A phenylalanine juts from one helix of this site, about a turn from a histidine and a glutamate. It belongs to retinaldehyde-binding protein 1 isoform X1 from Folsomia candida, whose sequence here may be a single domain.

Target: MELKSNQKIDKLIELRSKIKVHEKLCHFSDILDDKFVNGFLEGKKYDVHETIFCLENYIELRTVKYRKLIQPFLPSRASLLGTEFVNFLSSRDHHGRHVAVFNISAWNPSLVSLQEVVVTGLFIFDEAIRRYVATSDEFVLIANYGGVSFEQAKVITPRLAFQVLELYLKCLPGRQKRRISYMKTL

Starting design, a two-helix minibinder of 68 residues: KASKEELKKLKKEFNDLKEKYDDHLDEYKDLKDAGEEISDEKYNKYITKRKKLYNQLMAAGERILDAL

Modelled complex:
Amino acid sequence: MELKSNQKIDKLIELRSKIKVHEKLCHFSDILDDKFVNGFLEGKKYDVHETIFCLENYIELRTVKYRKLIQPFLPSRASLLGTEFVNFLSSRDHHGRHVAVFNISAWNPSLVSLQEVVVTGLFIFDEAIRRYVATSDEFVLIANYGGVSFEQAKVITPRLAFQVLELYLKCLPGRQKRRISYMKTL
Amino acid sequence: KASKEELKKLKKEFNDLKEKYDDHLDEYKDLKDAGEEISDEKYNKYITKRKKLYNQLMAAGERILDAL
């Protein structure tokens, strides 16, 4: 079902009103600006219930459950990890999705921890939401493992991968089961 | 640590729960695609079951991690 422009505005107003009186979300207005929450709302196809639930997960996982993982790292907008690590392609794929390529060999674990890499990725997607109103259904992540060293493989633990999966699955708009398939091909 | 067969069983339990979780999400999606208006009460029932399945799925994942 496709909404008209005035119906979309009405849904955003409803969402903002519910955030304002929400026990937890009301305290995060500096993070939950209009562009950001509209990205979630669009990603949930203007389902206000699902948008609120998604935002609750976003805040809970980042400020409570995984606070210690995330809090120590500040993102760089222009040159995170020396630029080669992540590349957003200018072209969309044949399904119209944005494509991001992660070049794992460009990461030096002696200089940049896996935790910092993970947190940087999360902040990059936050910025993409604000700029492009993107949903997880509109992204394809390609992990290039070409040239991965034993030292890089040694720092990737199953427990950290599990934590990253929860952050990724619960925190992004438009969560879909199909993203887990890409992680299994490794 | 766990045997190869025990780990295979734990992975199957995880995948079975993932299927149940995904099926539950698909049920809600089908209602929304049909244009059904979802009341607060109906949503609360839906989200309560979703949270339960999610917790079971995460617990199954933790059992795999503990077995490694």

Nothing here is measured: all structures and effects on binding are computed. Each round makes substitutions in the incumbent, the best binder so far.

## Round 1: Y28H/R50N

Problem: What happens when Y28H/R50N shortens one side chain on each helix?

Solution: Predicted affinity falls sharply, and no reliable pose emerges. In the incumbent, Y28 hydrogen-bonds to target D47 and rests against target E50, while R50 forms a salt bridge with E50 and touches target F53. Shorter replacements may not reach, though either could be responsible.

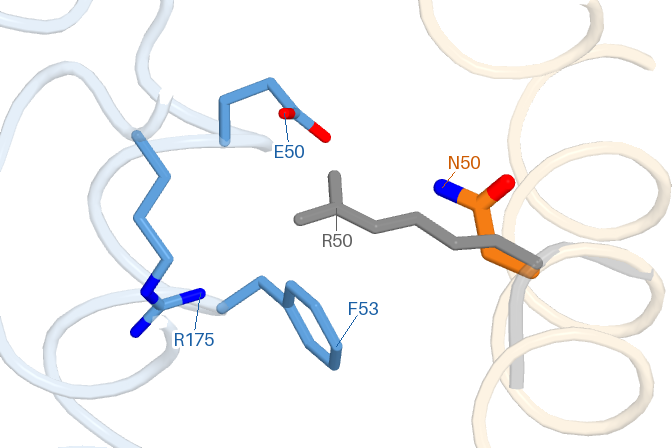
R50N laid onto the earlier pose near target E50, F53 and R175, with the old side chain gray, the new orange and target residues blue. Dashes in these pictures mark polar contacts in a single prediction; the text follows the consensus of the predictions, so the two can differ.

## Round 2: H24L

Problem: Does a greasier side chain on helix 1, H24L, matter?

Solution: Predicted binding is essentially unchanged. Neither residue makes steady contact with the target, and H24 stays.

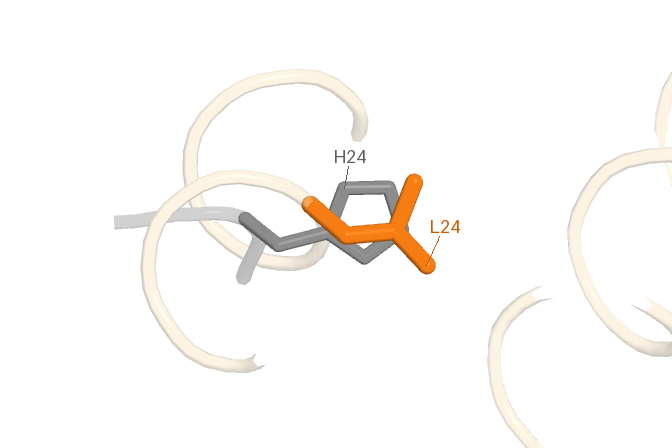
H24L, with no target residue close enough to draw.

## Round 3: K18Q/I47L

Problem: K18Q/I47L removes a charge from helix 1 and moves a branch point on helix 2. What follows?

Solution: Predicted affinity rises, giving a new incumbent. Position 18 has no steady partner before or after, L47 meets target F53 as isoleucine did, and binder E62 loses its packing against target F162. These contacts do not explain the gain.

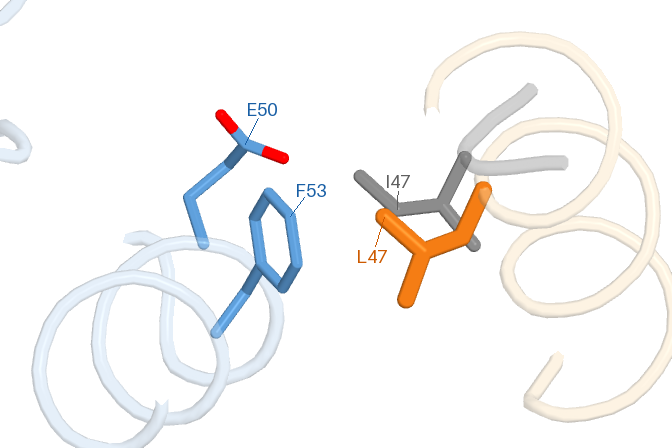
I47L beside target E50 and F53.

## Round 4: D22N/L25V

Problem: How does helix 1 take the conservative pair D22N/L25V?

Solution: The pair is predicted to impair binding and is dropped. Neither position touches the target steadily in either design, so the cause is unclear. Valine's lower helix propensity is one possibility.

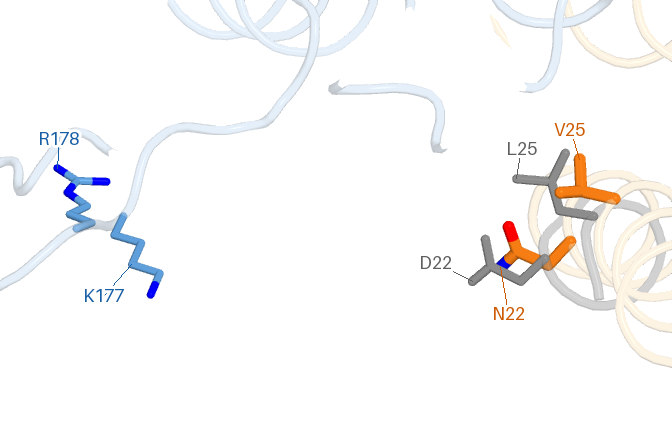
D22N/L25V near target K177 and R178.

## Round 5: K29Y

Problem: What does an aromatic ring in place of a lysine, K29Y, do on helix 1?

Solution: It is predicted to improve binding and is kept. K29 only grazed target R175, whereas Y29 lies against it. A neutral ring plausibly suits arginine better than another positive charge does. Binder D33 gains a salt bridge to R175 and I64 reaches target M183, although K32 loses its bridge to target D47.

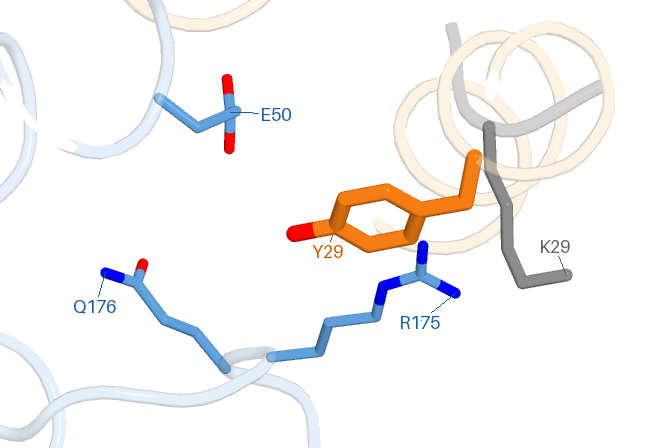
K29Y among target E50, R175 and Q176.

## Round 6: A34S

Problem: Does adding a hydroxyl on helix 1, A34S, register?

Solution: Predicted affinity holds level. Neither side chain engages the target, and the incumbent stands.

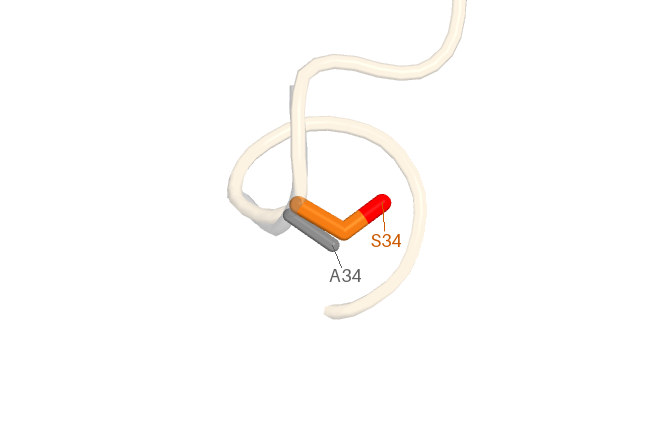
A34S, with no target residue near enough to show.

## Round 7: Q18S

Problem: What if Q18S shortens a polar side chain on helix 1?

Solution: There is little predicted effect. Both residues merely brush target I180, so length seems unimportant at this stage. Q18 remains.

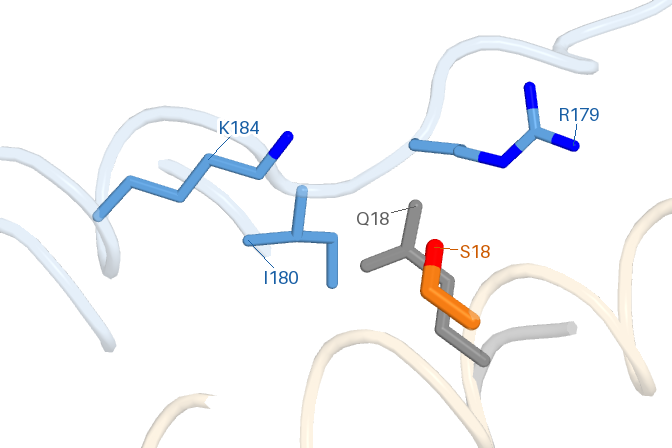
Q18S near target R179, I180 and K184.

## Round 8: Y29R/Y54F

Problem: Y29R/Y54F replaces a tyrosine on each helix. How does the binder fare?

Solution: Predicted affinity falls steeply. R29 still lies against target R175, but now brings like charges together. F54 touches target E166 without tyrosine's hydrogen bond and no longer meets target K170. Binder F14 and L68 also lose contacts. Either substitution could account for the fall, and neither is kept.

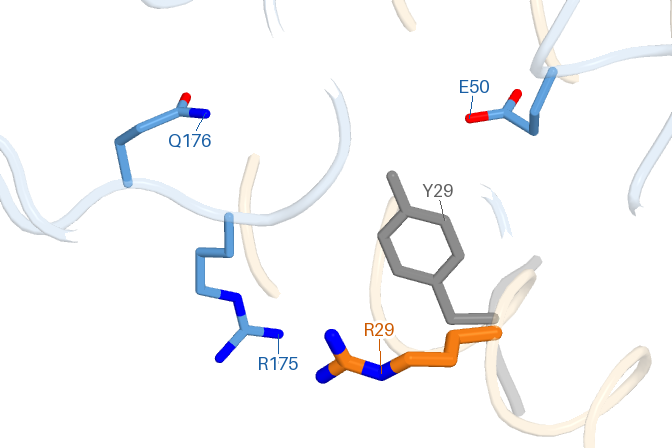
Y29R among target E50, R175 and Q176.

## Round 9: N15D

Problem: What comes of a negative charge early in helix 1, N15D?

Solution: Predicted binding stays about the same, so N15 remains. Asparagine skimmed target K184, and aspartate forms no steady salt bridge there. Binder F14 and I64 lose their packing on target I180 and M183, respectively, at no evident cost.

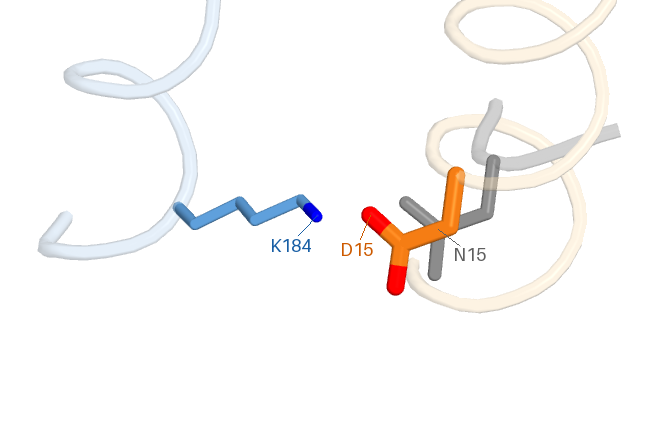
N15D near target K184.

## Round 10: K32H/L65Y

Problem: How do two new rings, K32H/L65Y, one per helix, affect the design?

Solution: Predicted affinity hardly moves, and the incumbent stands. H32 keeps contact with target D47 and adds target K45. Y65 touches only target P158, where leucine also met R159 and F162. Binder D33 gains a backbone hydrogen bond while K11, F14 and L68 lose contacts, so gains and losses may cancel.

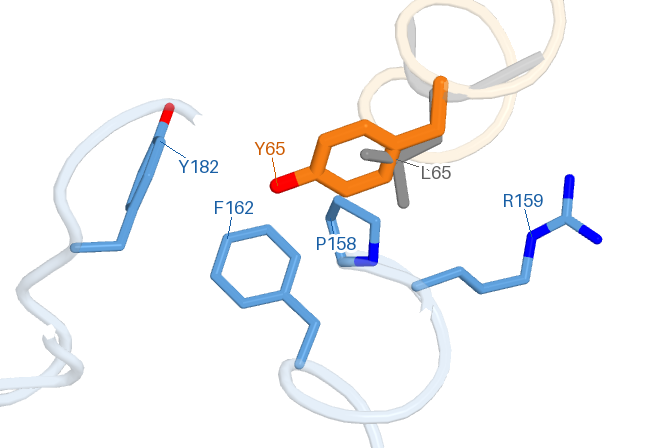
L65Y near target P158, R159, F162 and Y182, with the old binder laid onto the new pose.

## Round 11: R50Y

Problem: Can tyrosine stand in for arginine on helix 2, as R50Y?

Solution: The substitution is predicted to impair binding severely, leaving no trustworthy pose. A ring might cover target F53, but cannot reproduce arginine's salt bridge to target E50. This single change suggests that R50 is an anchor, and it stays.

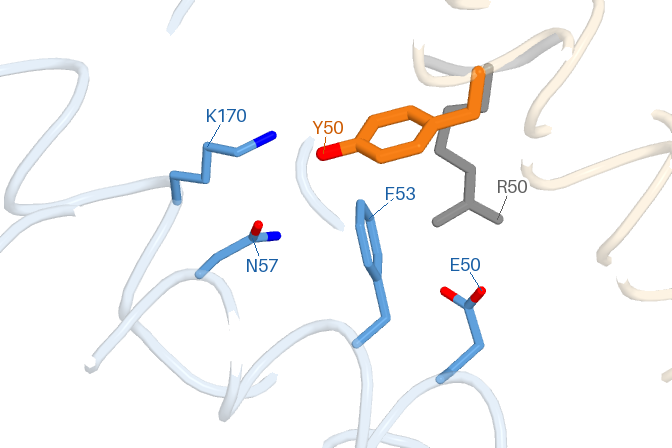
R50Y laid onto the earlier pose, near target E50, F53, N57 and K170.

## Round 12: D22Q/L65V

Problem: D22Q/L65V puts a longer, neutral side chain on helix 1 and a smaller one late in helix 2. What results?

Solution: Predicted affinity rises, and both are carried forward. D22 barely reached target K177; Q22 hydrogen-bonds to the side chain and backbone of target Q176 and rests on target R178. V65 keeps leucine's three partners.

Nearby, binder Q18 bonds to the target's I180 backbone, F14 shifts from I180 to target Y182, and D23 bridges to R178 as D26 releases K177. Glutamine's reach may organize this edge, but the two substitutions are not tested separately.

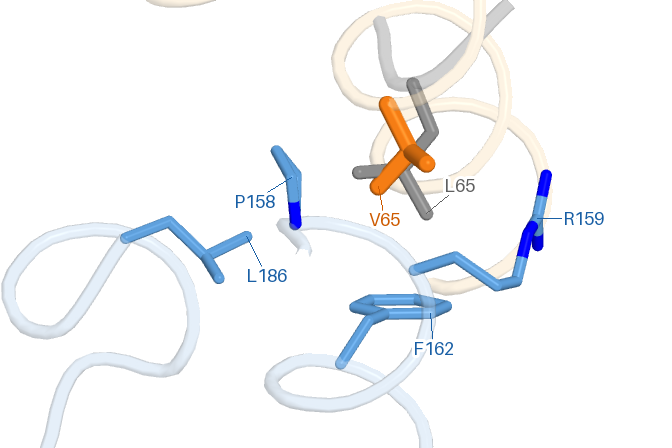
L65V beside target P158, R159, F162 and L186.

## Round 13: Q22K

Problem: Is lysine interchangeable with glutamine on helix 1, as Q22K?

Solution: Predicted affinity falls, so Q22 stays. K22 has no steady partner, and the contacts just gained by binder F14, Q18 and D23 vanish, although Y29 gains a hydrogen bond to target E50. Lysine's side chain cannot accept a hydrogen bond, and this positively charged target loop probably repels it.

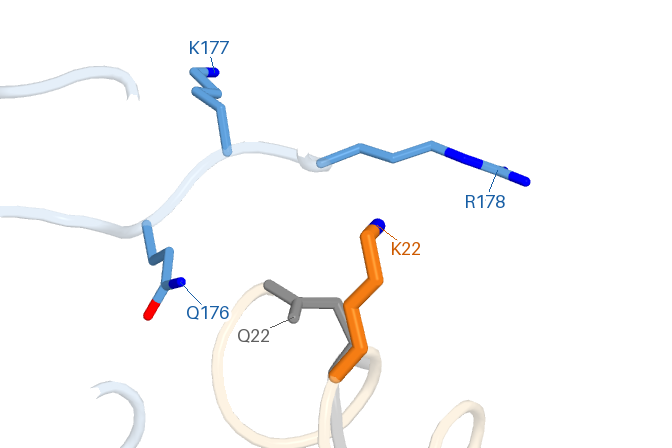
Q22K near target Q176, K177 and R178.

## Round 14: Y46G

Problem: What happens when Y46G strips an entire side chain from helix 2?

Solution: Predicted binding is much as before, and the incumbent stands. Y46 only grazed target E50, which may explain the tolerance. Binder F14, Q18 and R50 each lose a contact, but R50 keeps its salt bridge.

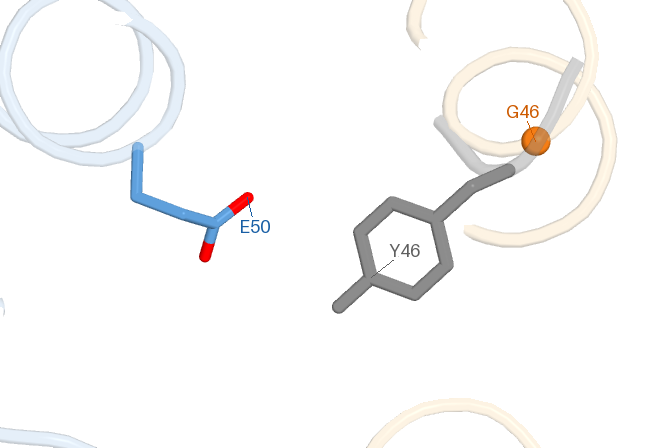
Y46G near target E50.

## Round 15: Y29F/E62R

Problem: Y29F/E62R removes a hydroxyl from helix 1 and reverses a charge on helix 2. What is the effect?

Solution: Predicted affinity plunges, with no dependable pose, and both are discarded. Y29 lay against target R175, as phenylalanine presumably could. E62 paired with target R159, which would repel an arginine. The reversal is the likelier cause, though it is not isolated.

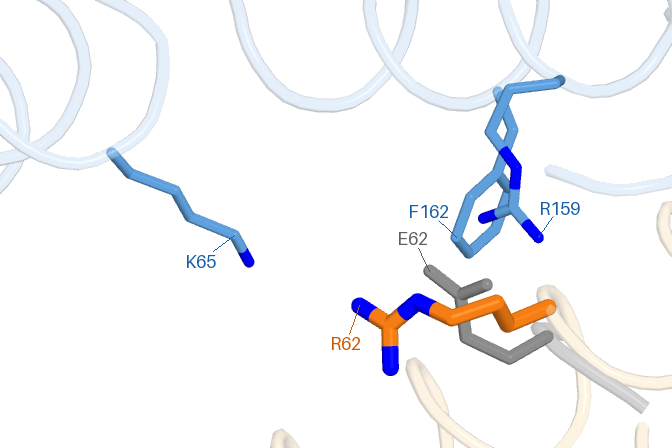
E62R laid onto the earlier pose, near target K65, R159 and F162.

## Round 16: Y43N/R50I

Problem: How does helix 2 respond to two smaller residues, Y43N/R50I?

Solution: The pair is predicted to impair binding heavily, and its pose is uncertain. Incumbent Y43 covers target H49 and E50 and hydrogen-bonds to the latter, which R50 also holds. Both polar links to that glutamate are probably lost, so their shares cannot be separated. The incumbent stands.

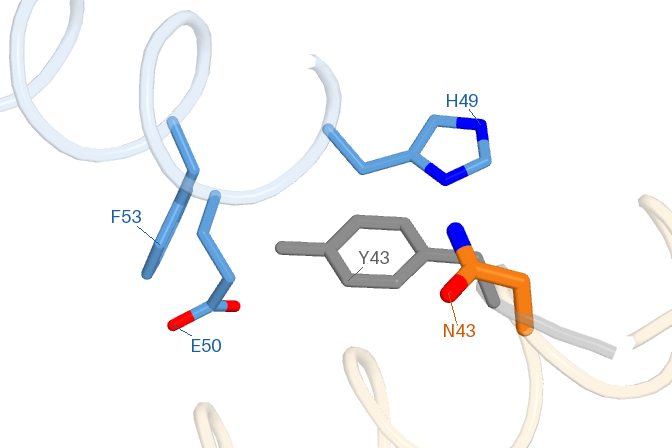
Y43N laid onto the earlier pose, near target H49, E50 and F53.

## Round 17: Y43L

Problem: Can an aliphatic side chain do the job on helix 2, as Y43L?

Solution: Predicted affinity falls a long way, and Y43 stays. Leucine still touches target H49 but loses both the packing and the hydrogen bond with target E50. Binder Y28 also slips off E50, and F14 and Q18 lose contacts. Tyrosine's reach and hydroxyl appear to matter together.

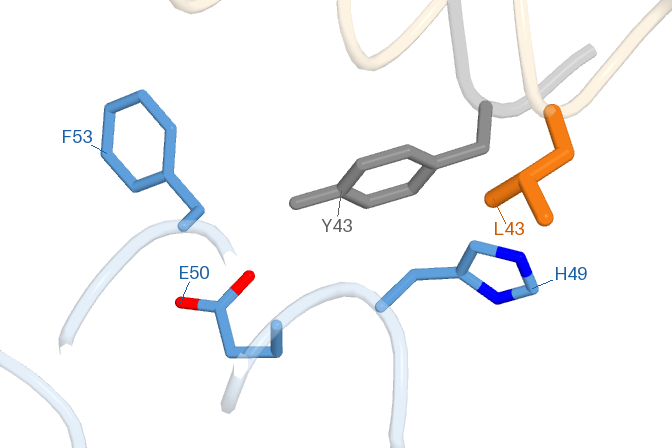
Y43L beside target H49, E50 and F53.

## What the predictions favor

The best design is the incumbent from round 12, carrying K18Q/D22Q/K29Y/I47L/L65V. Its predicted binding is far better than the starting design's, and its interface is modelled with confidence.

Final design: KASKEELKKLKKEFNDLQEKYQDHLDEYYDLKDAGEEISDEKYNKYLTKRKKLYNQLMAAGERIVDAL

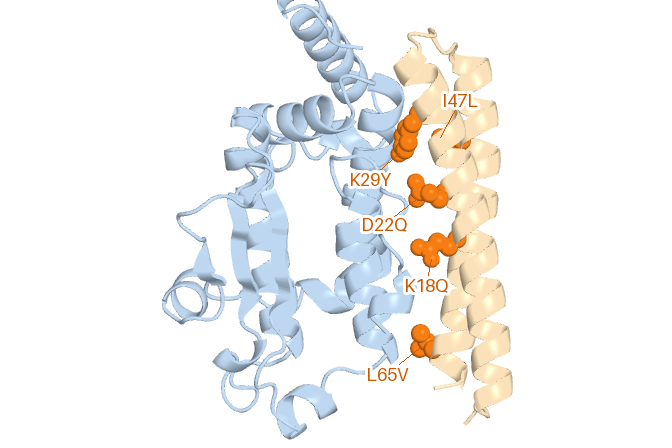
The final complex, with the target pale blue, the binder pale orange and the side chains that differ from the start as orange spheres.

The predictions favor surrounding target E50 with long side chains that make polar contacts: binder Y43 and R50, each supported by a single substitution. Binder Y28 adds packing there and a hydrogen bond to target D47, while L47 lies against target F53.

Along the target's positive loop, they favor tyrosine at binder position 29 against R175, glutamine at 22 to bond with Q176, and the acidic D23, D26 and D33 opposite its arginines. On helix 2, the modelled interface uses Y54's hydroxyl for target E166, E62 and D66 for target R159, and the nonpolar M58 and V65 against target F162, though none of these is tested alone.

The predictions argue against losing either Y43 or R50, and against positive charges at binder positions 22 and 29, and probably 62. Positions 15, 24, 34 and 46 tolerate the substitutions tried, with no predicted gain.